Student: Which surface does this minibinder cover on its target, an amidase domain-containing protein from Streptomyces?

The target is: MSPSPTTRRQGRPSPPRPQRDPRWPPSRPTARAHPPTTPGPSQWARTVSPFRRHRRQASALRRTSTGRARQAGAYNNAGRIHREYGAKNCTNFVSKAMYYGGRMKMRTGWYSSDKVWWRNPTFSWVPKNSHTWSAAENLRRHFDYRQKYYITQTYNLRAGDILLFRWQGASRYDHAAVATGNNQGAVRIAQHGYSAHDALSSVISRNRADRTPIASIIAIRPVGA

The starting binder is: MTPIQRAFTEAYNEAFRANPEFKDEPFTTRPELRRLPDGRTLAVVTLTLEETGETASAAVEVR

Predicted structure:
């Protein structure tokens, strides 16, 4: 069954082949994971070291990333159609994976502010969500106010990474997906409106074939809550 | 929309009209119904900036 033009056209991703995009943020000074800081490996000095704290932190990051991927994958495998926002459900899908699976905390405030990220307003008869919850460009901008890593190489993508897509000719990012796996560069993603994990390369190829090539992908690994 | 819902919506909008800078920062919203001694009921909305604790509020009568 094909999606209706009004509900799923923008929801079908056209990820570019993984390309070096000037907008990929290699120059953004973020808190990169540093090399292990463990002391030299002396078996005679088996003391508790800072390495144990880094391992626990790395394990916690892996668990929240796995949670995002599992949640998005579960939605995708069930063929889950989110109905809250009509054509704008691609980012809502990702935000739900971030909230329910990744435990990212909401930040309340004015619905169009990039500094906030929320759903289920205080009053059920007013806007249902911040723009950053349901629009890819605003979610991209919201991450300026969150702890994160930018992932600049396709080979480094991991399950749970957030992918934001901008089509050729567009000024704004307009689609979102969650990476669900990466087998030596063979990245799979979950996105709203599909019933199976897609190969990122296949999504890129479909968009090229459909003459809607992807101009840019920004990949974000959220850190913490 | 019920009269209570209408009053809260108006109070929420008025709080921002009087304090437009609150749109620039994260904040929480606290609704409250307040009964006056003369029998009127007010819908009160209080906004609290997350970082500073500064508040802004407005009240609208529920009719």
């Amino acid at each position: 069954m094909s999606p209706s033009p009004t509900t799923r056209r923008q929801g079908r991703p056209s990820p570019p082949r993984p390309q070096r995009d000037p907008r990929w943020p290699p120059s953004r000074p973020t808190a990169r994971a540093h090399p292990p800081t463990t002391p030299g490996p002396s078996q005679w000095a088996r003391t508790v070291s800072p390495f144990r704290r880094h391992r626990r932190q790395a394990s916690a990051l892996r668990r929240t990333s796995t949670g995002r991927a599992r949640q998005a994958g579960a939605y995708n495998n069930a063929g889950r159609i989110h109905r809250e926002y009509g054509a704008k459900n691609c980012t809502n899908f990702v935000s739900k994976a971030m909230y329910y699976g990744g435990r990212m905390k909401m930040r309340t405030g004015w619905y169009s502010s990039d500094k906030v990220w929320w759903r289920n307003p205080t009053f059920s008869w007013v806007p249902k969500n911040s723009h950053t919850w349901s629009a890819a460009e605003n979610l991209r901008r919201h991450f300026d106010y969150r702890q994160k890593y930018y992932i600049t190489q396709t080979y480094n993508l991991r399950a749970g990474d957030i992918l934001l897509f901008r089509w050729q000719g567009a000024s704004r990012y307009d689609h979102a997906a969650v990476a669900t796996g990466n087998n030596q560069g063979a990245v799979r993603i979950a996105q709203h409106g599909y019933s199976a994990h897609d190969a990122l390369s296949s999504v890129i190829s479909r968009n090229r074939a459909d003459r809607t090539p992807i101009a840019s992908i920004i990949a974000i690994r959220p850190v913490g809550a | 929309m019920t009269p209570i819902q209408r009053a809260f919506t108006e109070a929420y909008n008025e709080a921002f009209r009087a304090n437009p800078e609150f749109k620039d920062e994260p904040f929480t919203t606290r609704p409250e119904l307040r009964r006056l001694p003369d029998g009127r009921t007010l819908a009160v909305v209080t906004l609290t900036l997350e970082e500073t604790g500064e508040t802004a509020s407005a009240a609208v009568e529920v009719r």

Tutor: It covers loops bearing the target's aromatic W110, F123 and W125 and its positively charged K115. The binder's first helix lies against the aromatics, and the following loop and strand meet the target's K115, V116, T108 and G109. Every structure and effect here is computed, not measured.

Student: T9G in the binder: keep or toss?

Tutor: Keep; predicted binding improves greatly, and this candidate becomes the parent. T9, in the first helix, hydrogen-bonds to the target's W125, which glycine only grazes. The binder's Y12 now packs against W125 and V126, its Q5 trades W125 for a hydrogen bond to S124, and its F8 and Y12 leave F123. Removing the side chain may let the helix settle better around W125.

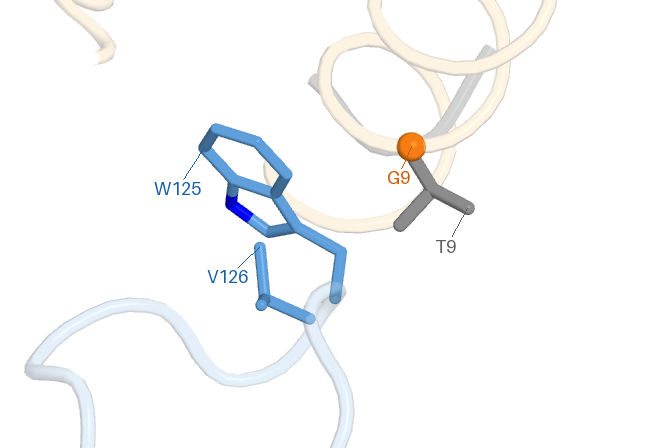
T9G beside the target's W125 and V126, with the old side chain gray, the new one orange and target residues blue. These views use one predicted model apiece and draw its polar contacts as dashes; the text follows the consensus of the predictions, so the two can differ.

Student: Is F27E enhancing, neutral or detrimental?

Tutor: Strongly detrimental, by prediction. F27, in the first strand, forms backbone hydrogen bonds with the target's T108 and rests against G109 and W110. With glutamate, no reliable binding arrangement emerges. The backbone could still pair, so losing the ring and putting a charge against tryptophan is the likely cost.

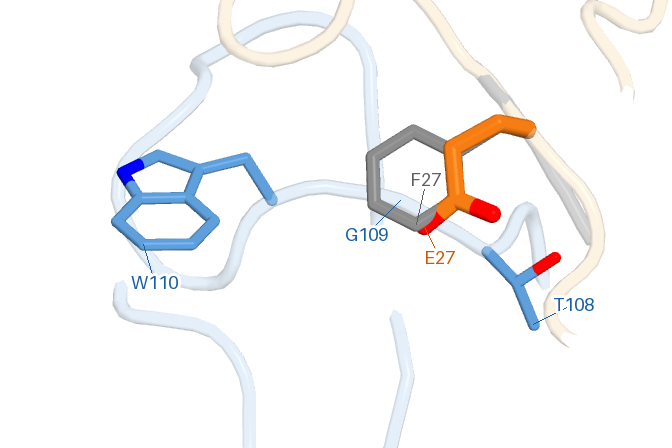
F27E laid onto the parent's pose, with the target's T108, G109 and W110.

Student: How does Y12V change affinity?

Tutor: It is predicted to lower it sharply. Y12 reaches from the helix to the target's W125 and V126, whereas the valine candidate cannot be placed with confidence. Valine is probably too short to span that gap, and it suits helices less well.

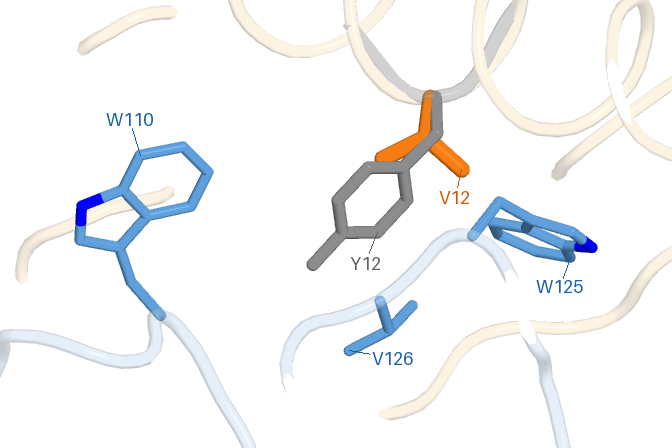
Y12V overlaid on the parent's pose, with the target's W110, W125 and V126.

Student: Does P26Y weaken or strengthen the grip?

Tutor: It greatly weakens the modelled grip. The loop residue P26 nestles against the target's R107, K115 and V116, and tyrosine leaves the docking uncertain. Proline restricts the backbone, which may shape the loop just before the pairing strand.

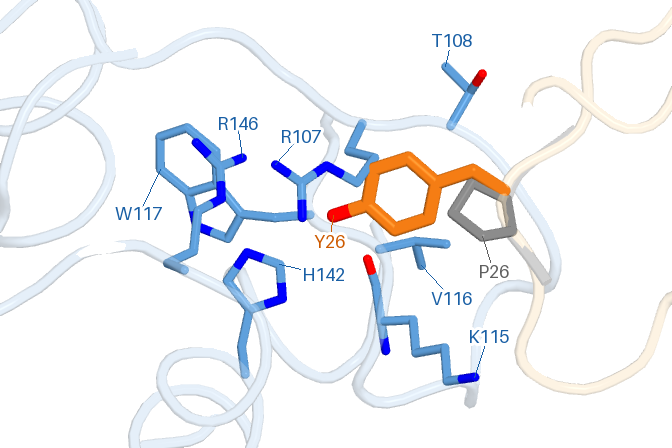
P26Y on the parent's pose, with target residues including R107, K115 and V116.

Student: Would F8L be an affinity-maturing substitution?

Tutor: No, it erodes predicted affinity. Leucine keeps this helix position's contact with the target's W125, and the binder's Y12 gains W110. However, the binder's D24 loses a backbone hydrogen bond to K115, and its P26 loses R107. An aromatic ring may seat the helix better.

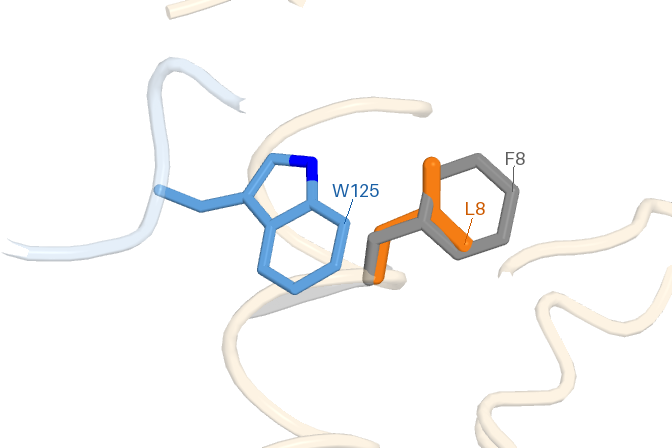
F8L beside the target's W125, with the parent laid onto the new pose.

Student: What's F8W likely to do to binding?

Tutor: Likely nothing; the prediction hardly moves, so the parent keeps F8. Tryptophan also lies against the target's W125, although the binder's V45 loses that contact. Taken with leucine, this suggests a preference for aromatics, with no reward for extra size.

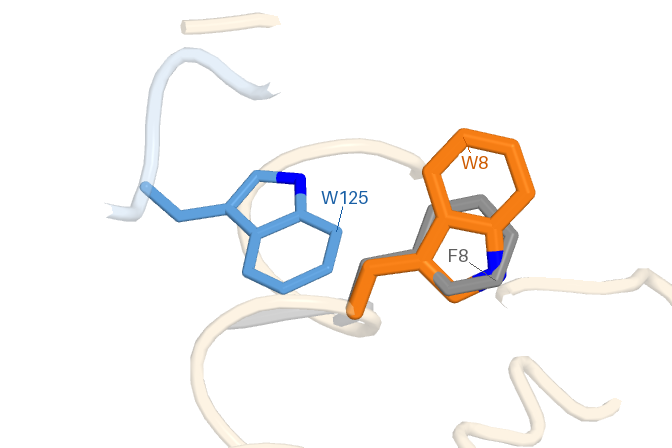
F8W beside the target's W125, with the parent superimposed on the new pose.

Student: Keep or toss Y12W?

Tutor: Toss; computed binding worsens greatly. Tryptophan retains the target's W125 and V126 and adds W110 and P127. The binder shifts, its Q5 gaining W125 and its P26 losing R107. The larger ring may disturb the overall fit, so touching more residues need not help.

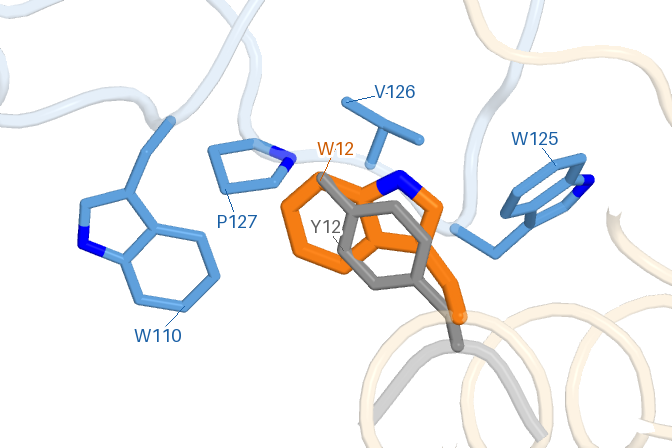
Y12W among the target's W110, W125, V126 and P127.

Student: How would you classify E25N?

Tutor: As highly detrimental to predicted affinity. E25, in the binder's loop, forms a salt bridge with the target's K115. Neutral asparagine cannot supply that charge pairing, which may be why no dependable complex appears.

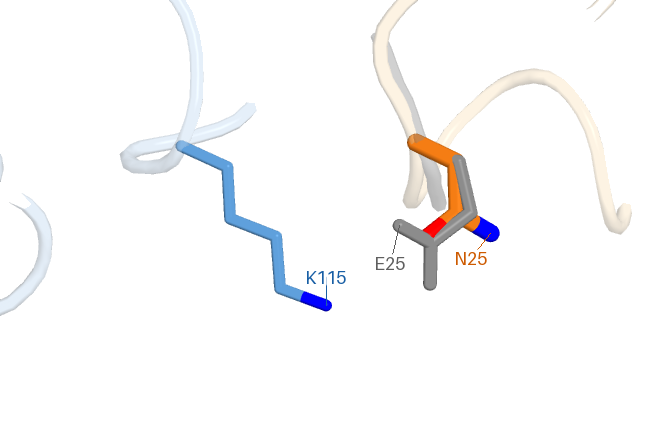
E25N beside the target's K115.

Student: What does V45E do to affinity?

Tutor: It is expected to lower it substantially. V45, in the second strand, offers a nonpolar surface to the target's W125. The glutamate candidate has no trustworthy placement, plausibly because a carboxylate is costly to shield from water beside that ring.

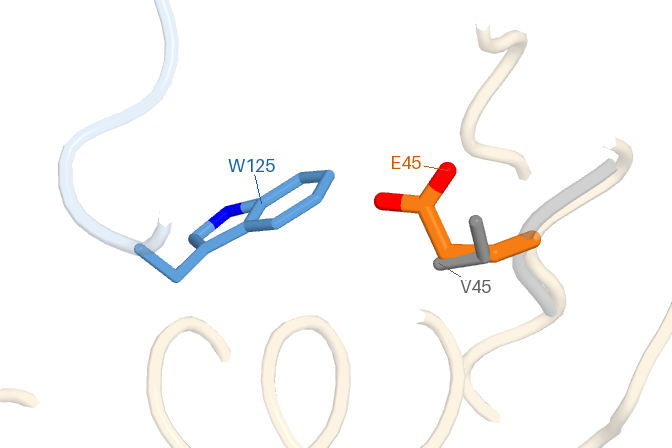
V45E laid onto the parent's pose, near the target's W125.

Student: Is the grip stronger or weaker with D24W?

Tutor: Much weaker in the prediction, with the binder's position unresolved. D24 bonds to the target's K115 through backbone, so the side chain's role is less obvious. Aspartate may support the loop's turn or complement the nearby lysine, and bulky, neutral tryptophan would do either poorly.

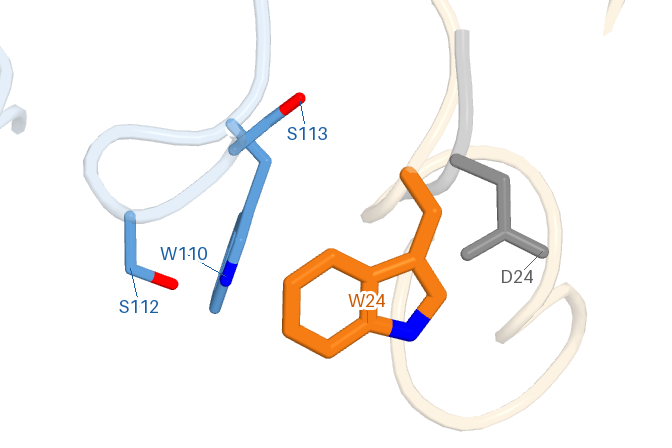
D24W on the parent's pose, with the target's W110, S112 and S113.

Student: Does F16Y mature affinity?

Tutor: Yes, predicted affinity improves, and the parent now carries T9G+F16Y. Either ring at this helix position meets the target's W110, but the binder shifts. Its Y12 gains W110, its Q5 gains W125, and its D24 backbone bond moves from K115 to S113, while its K23 leaves W110 and its P26 leaves R107. The added hydroxyl shows no hydrogen bond to the target, so the benefit may come from this reseating.

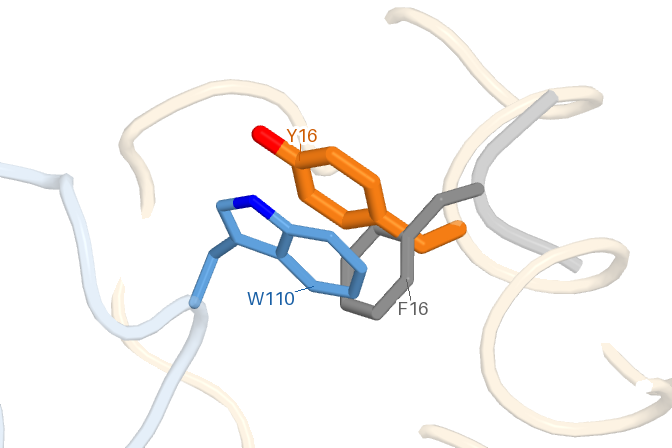
F16Y beside the target's W110, with the parent laid onto the new pose.

Student: What is T29I likely to do?

Tutor: Likely nothing to modelled binding, so T29 stays. The pose moves, but either residue in the first strand contacts the target's F123 and W125. Both are branched near the backbone, and threonine's hydroxyl seems dispensable.

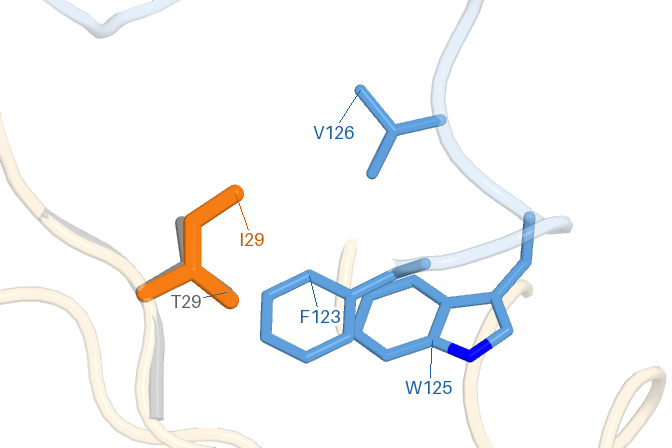
T29I with the target's F123, W125 and V126, the parent overlaid on the new pose.

Student: E25P: keep or toss?

Tutor: Toss; predicted binding is far worse, with no convincing docked structure. E25 both leans on the target's K115 and pairs with its charge. Proline may distort the loop, but charge loss is the explanation it shares with asparagine.

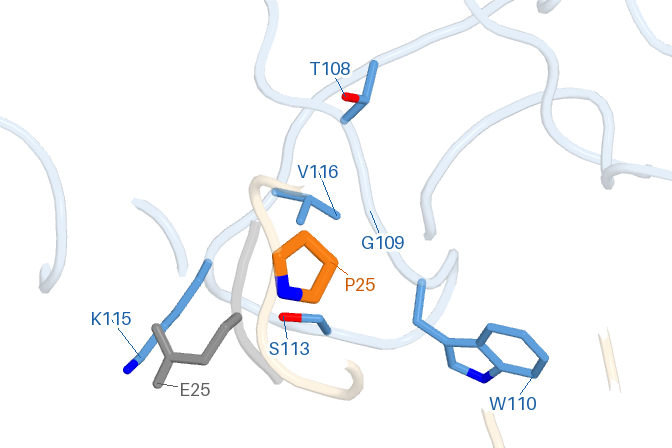
E25P on the parent's pose, with target residues including W110, S113 and K115.

Student: Is N13D enhancing, neutral or detrimental?

Tutor: Very detrimental, as computed. Both residues at this helix position only brush the target's W110, so the contacts do not explain the drop.

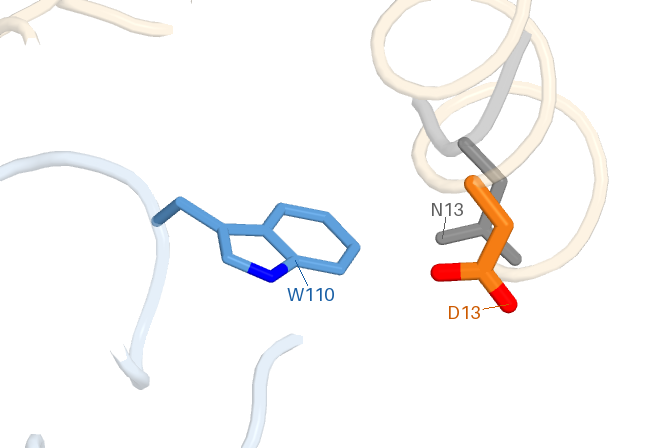
N13D near the target's W110.

Student: How does P26N affect affinity?

Tutor: Predicted affinity falls steeply. P26 fits against the target's K115 and V116, while asparagine leaves the binding mode in doubt. Since a small polar residue and a large aromatic both fare badly, proline's own shape and rigidity probably matter.

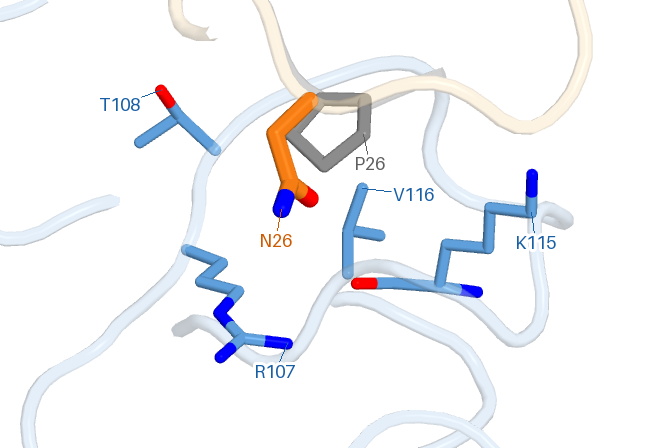
P26N overlaid on the parent's pose, with the target's R107, T108, K115 and V116.

Student: Does E50A tighten or loosen the grip?

Tutor: It loosens the predicted grip considerably. E50, in a binder loop, just skims the target's R107; alanine has no consistent contact, and the binder shifts. Longer-range attraction to the arginine might contribute, though so slight a contact is thin evidence.

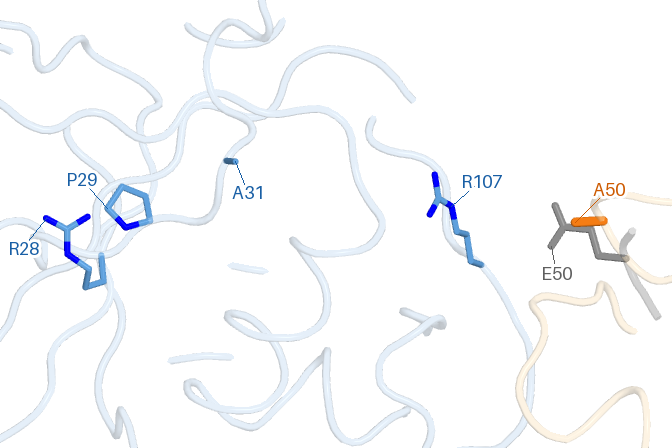
E50A with the target's R28, P29, A31 and R107.

Student: Would M1Q count as affinity-maturing?

Tutor: No, computed affinity stays flat, and M1 remains. In the parent, this terminal methionine has no lasting target contact. Glutamine only grazes the target's W125 in a shifted pose, apparently too little to matter.

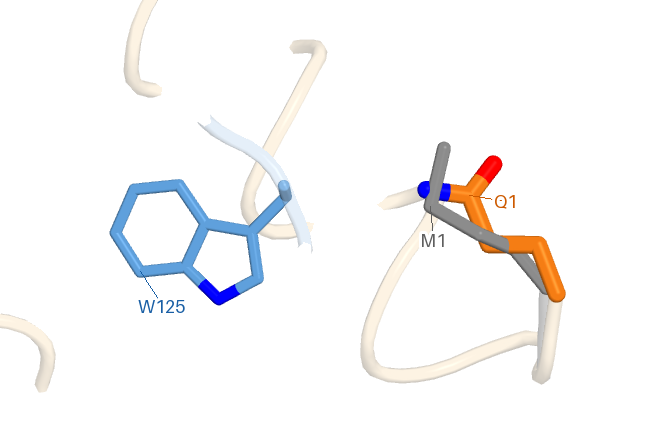
M1Q near the target's W125, with the parent laid onto the new pose.

Student: What's T52S likely to do to binding?

Tutor: Diminish it greatly, according to the prediction, leaving no reliable pose. The loop residue T52 makes no regular contact with the target, so the interface offers no explanation. Its methyl group might support the binder's own fold.

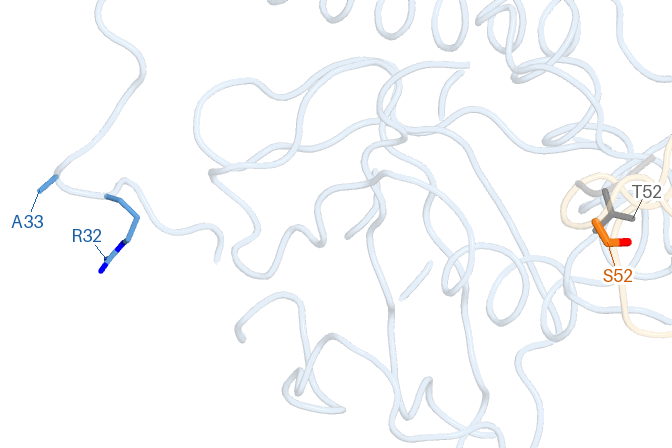
T52S with the target's R32 and A33.

Student: Which candidate is best overall?

Tutor: T9G+F16Y, which has a confidently modelled interface and is predicted to bind far better than the start.

Its sequence is: MTPIQRAFGEAYNEAYRANPEFKDEPFTTRPELRRLPDGRTLAVVTLTLEETGETASAAVEVR

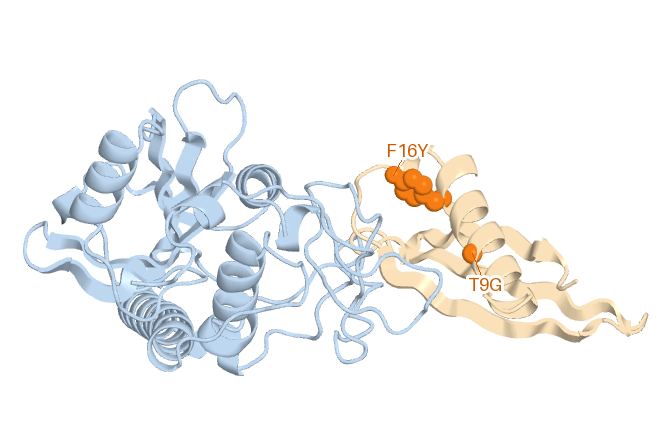
The whole final complex, with the target pale blue, the binder pale orange and the T9G+F16Y substitutions as orange spheres.

Student: What does this target want from a binder?

Tutor: The predictions favor aromatic and nonpolar cover for the target's W110 and W125. On the binder's helix, that means phenylalanine or tryptophan at 8, glycine at 9, and tyrosine at 12 and 16, with Q5 hydrogen-bonding to the target's S124. On the strands, F27 covers W110 while pairing its backbone with the target's T108 and G109, and the binder's P31, V45 and threonine or isoleucine at 29 flank W125. Facing the target's K115, the favored loop has aspartate at 24, a negative charge at 25 and proline at 26.

They argue against putting glutamate at binder positions 27 or 45, shrinking or enlarging Y12, or giving up the ring at 8. They also favor retaining the binder's N13, E50 and T52, where even modest substitutions sharply reduce predicted binding despite little or no direct contact.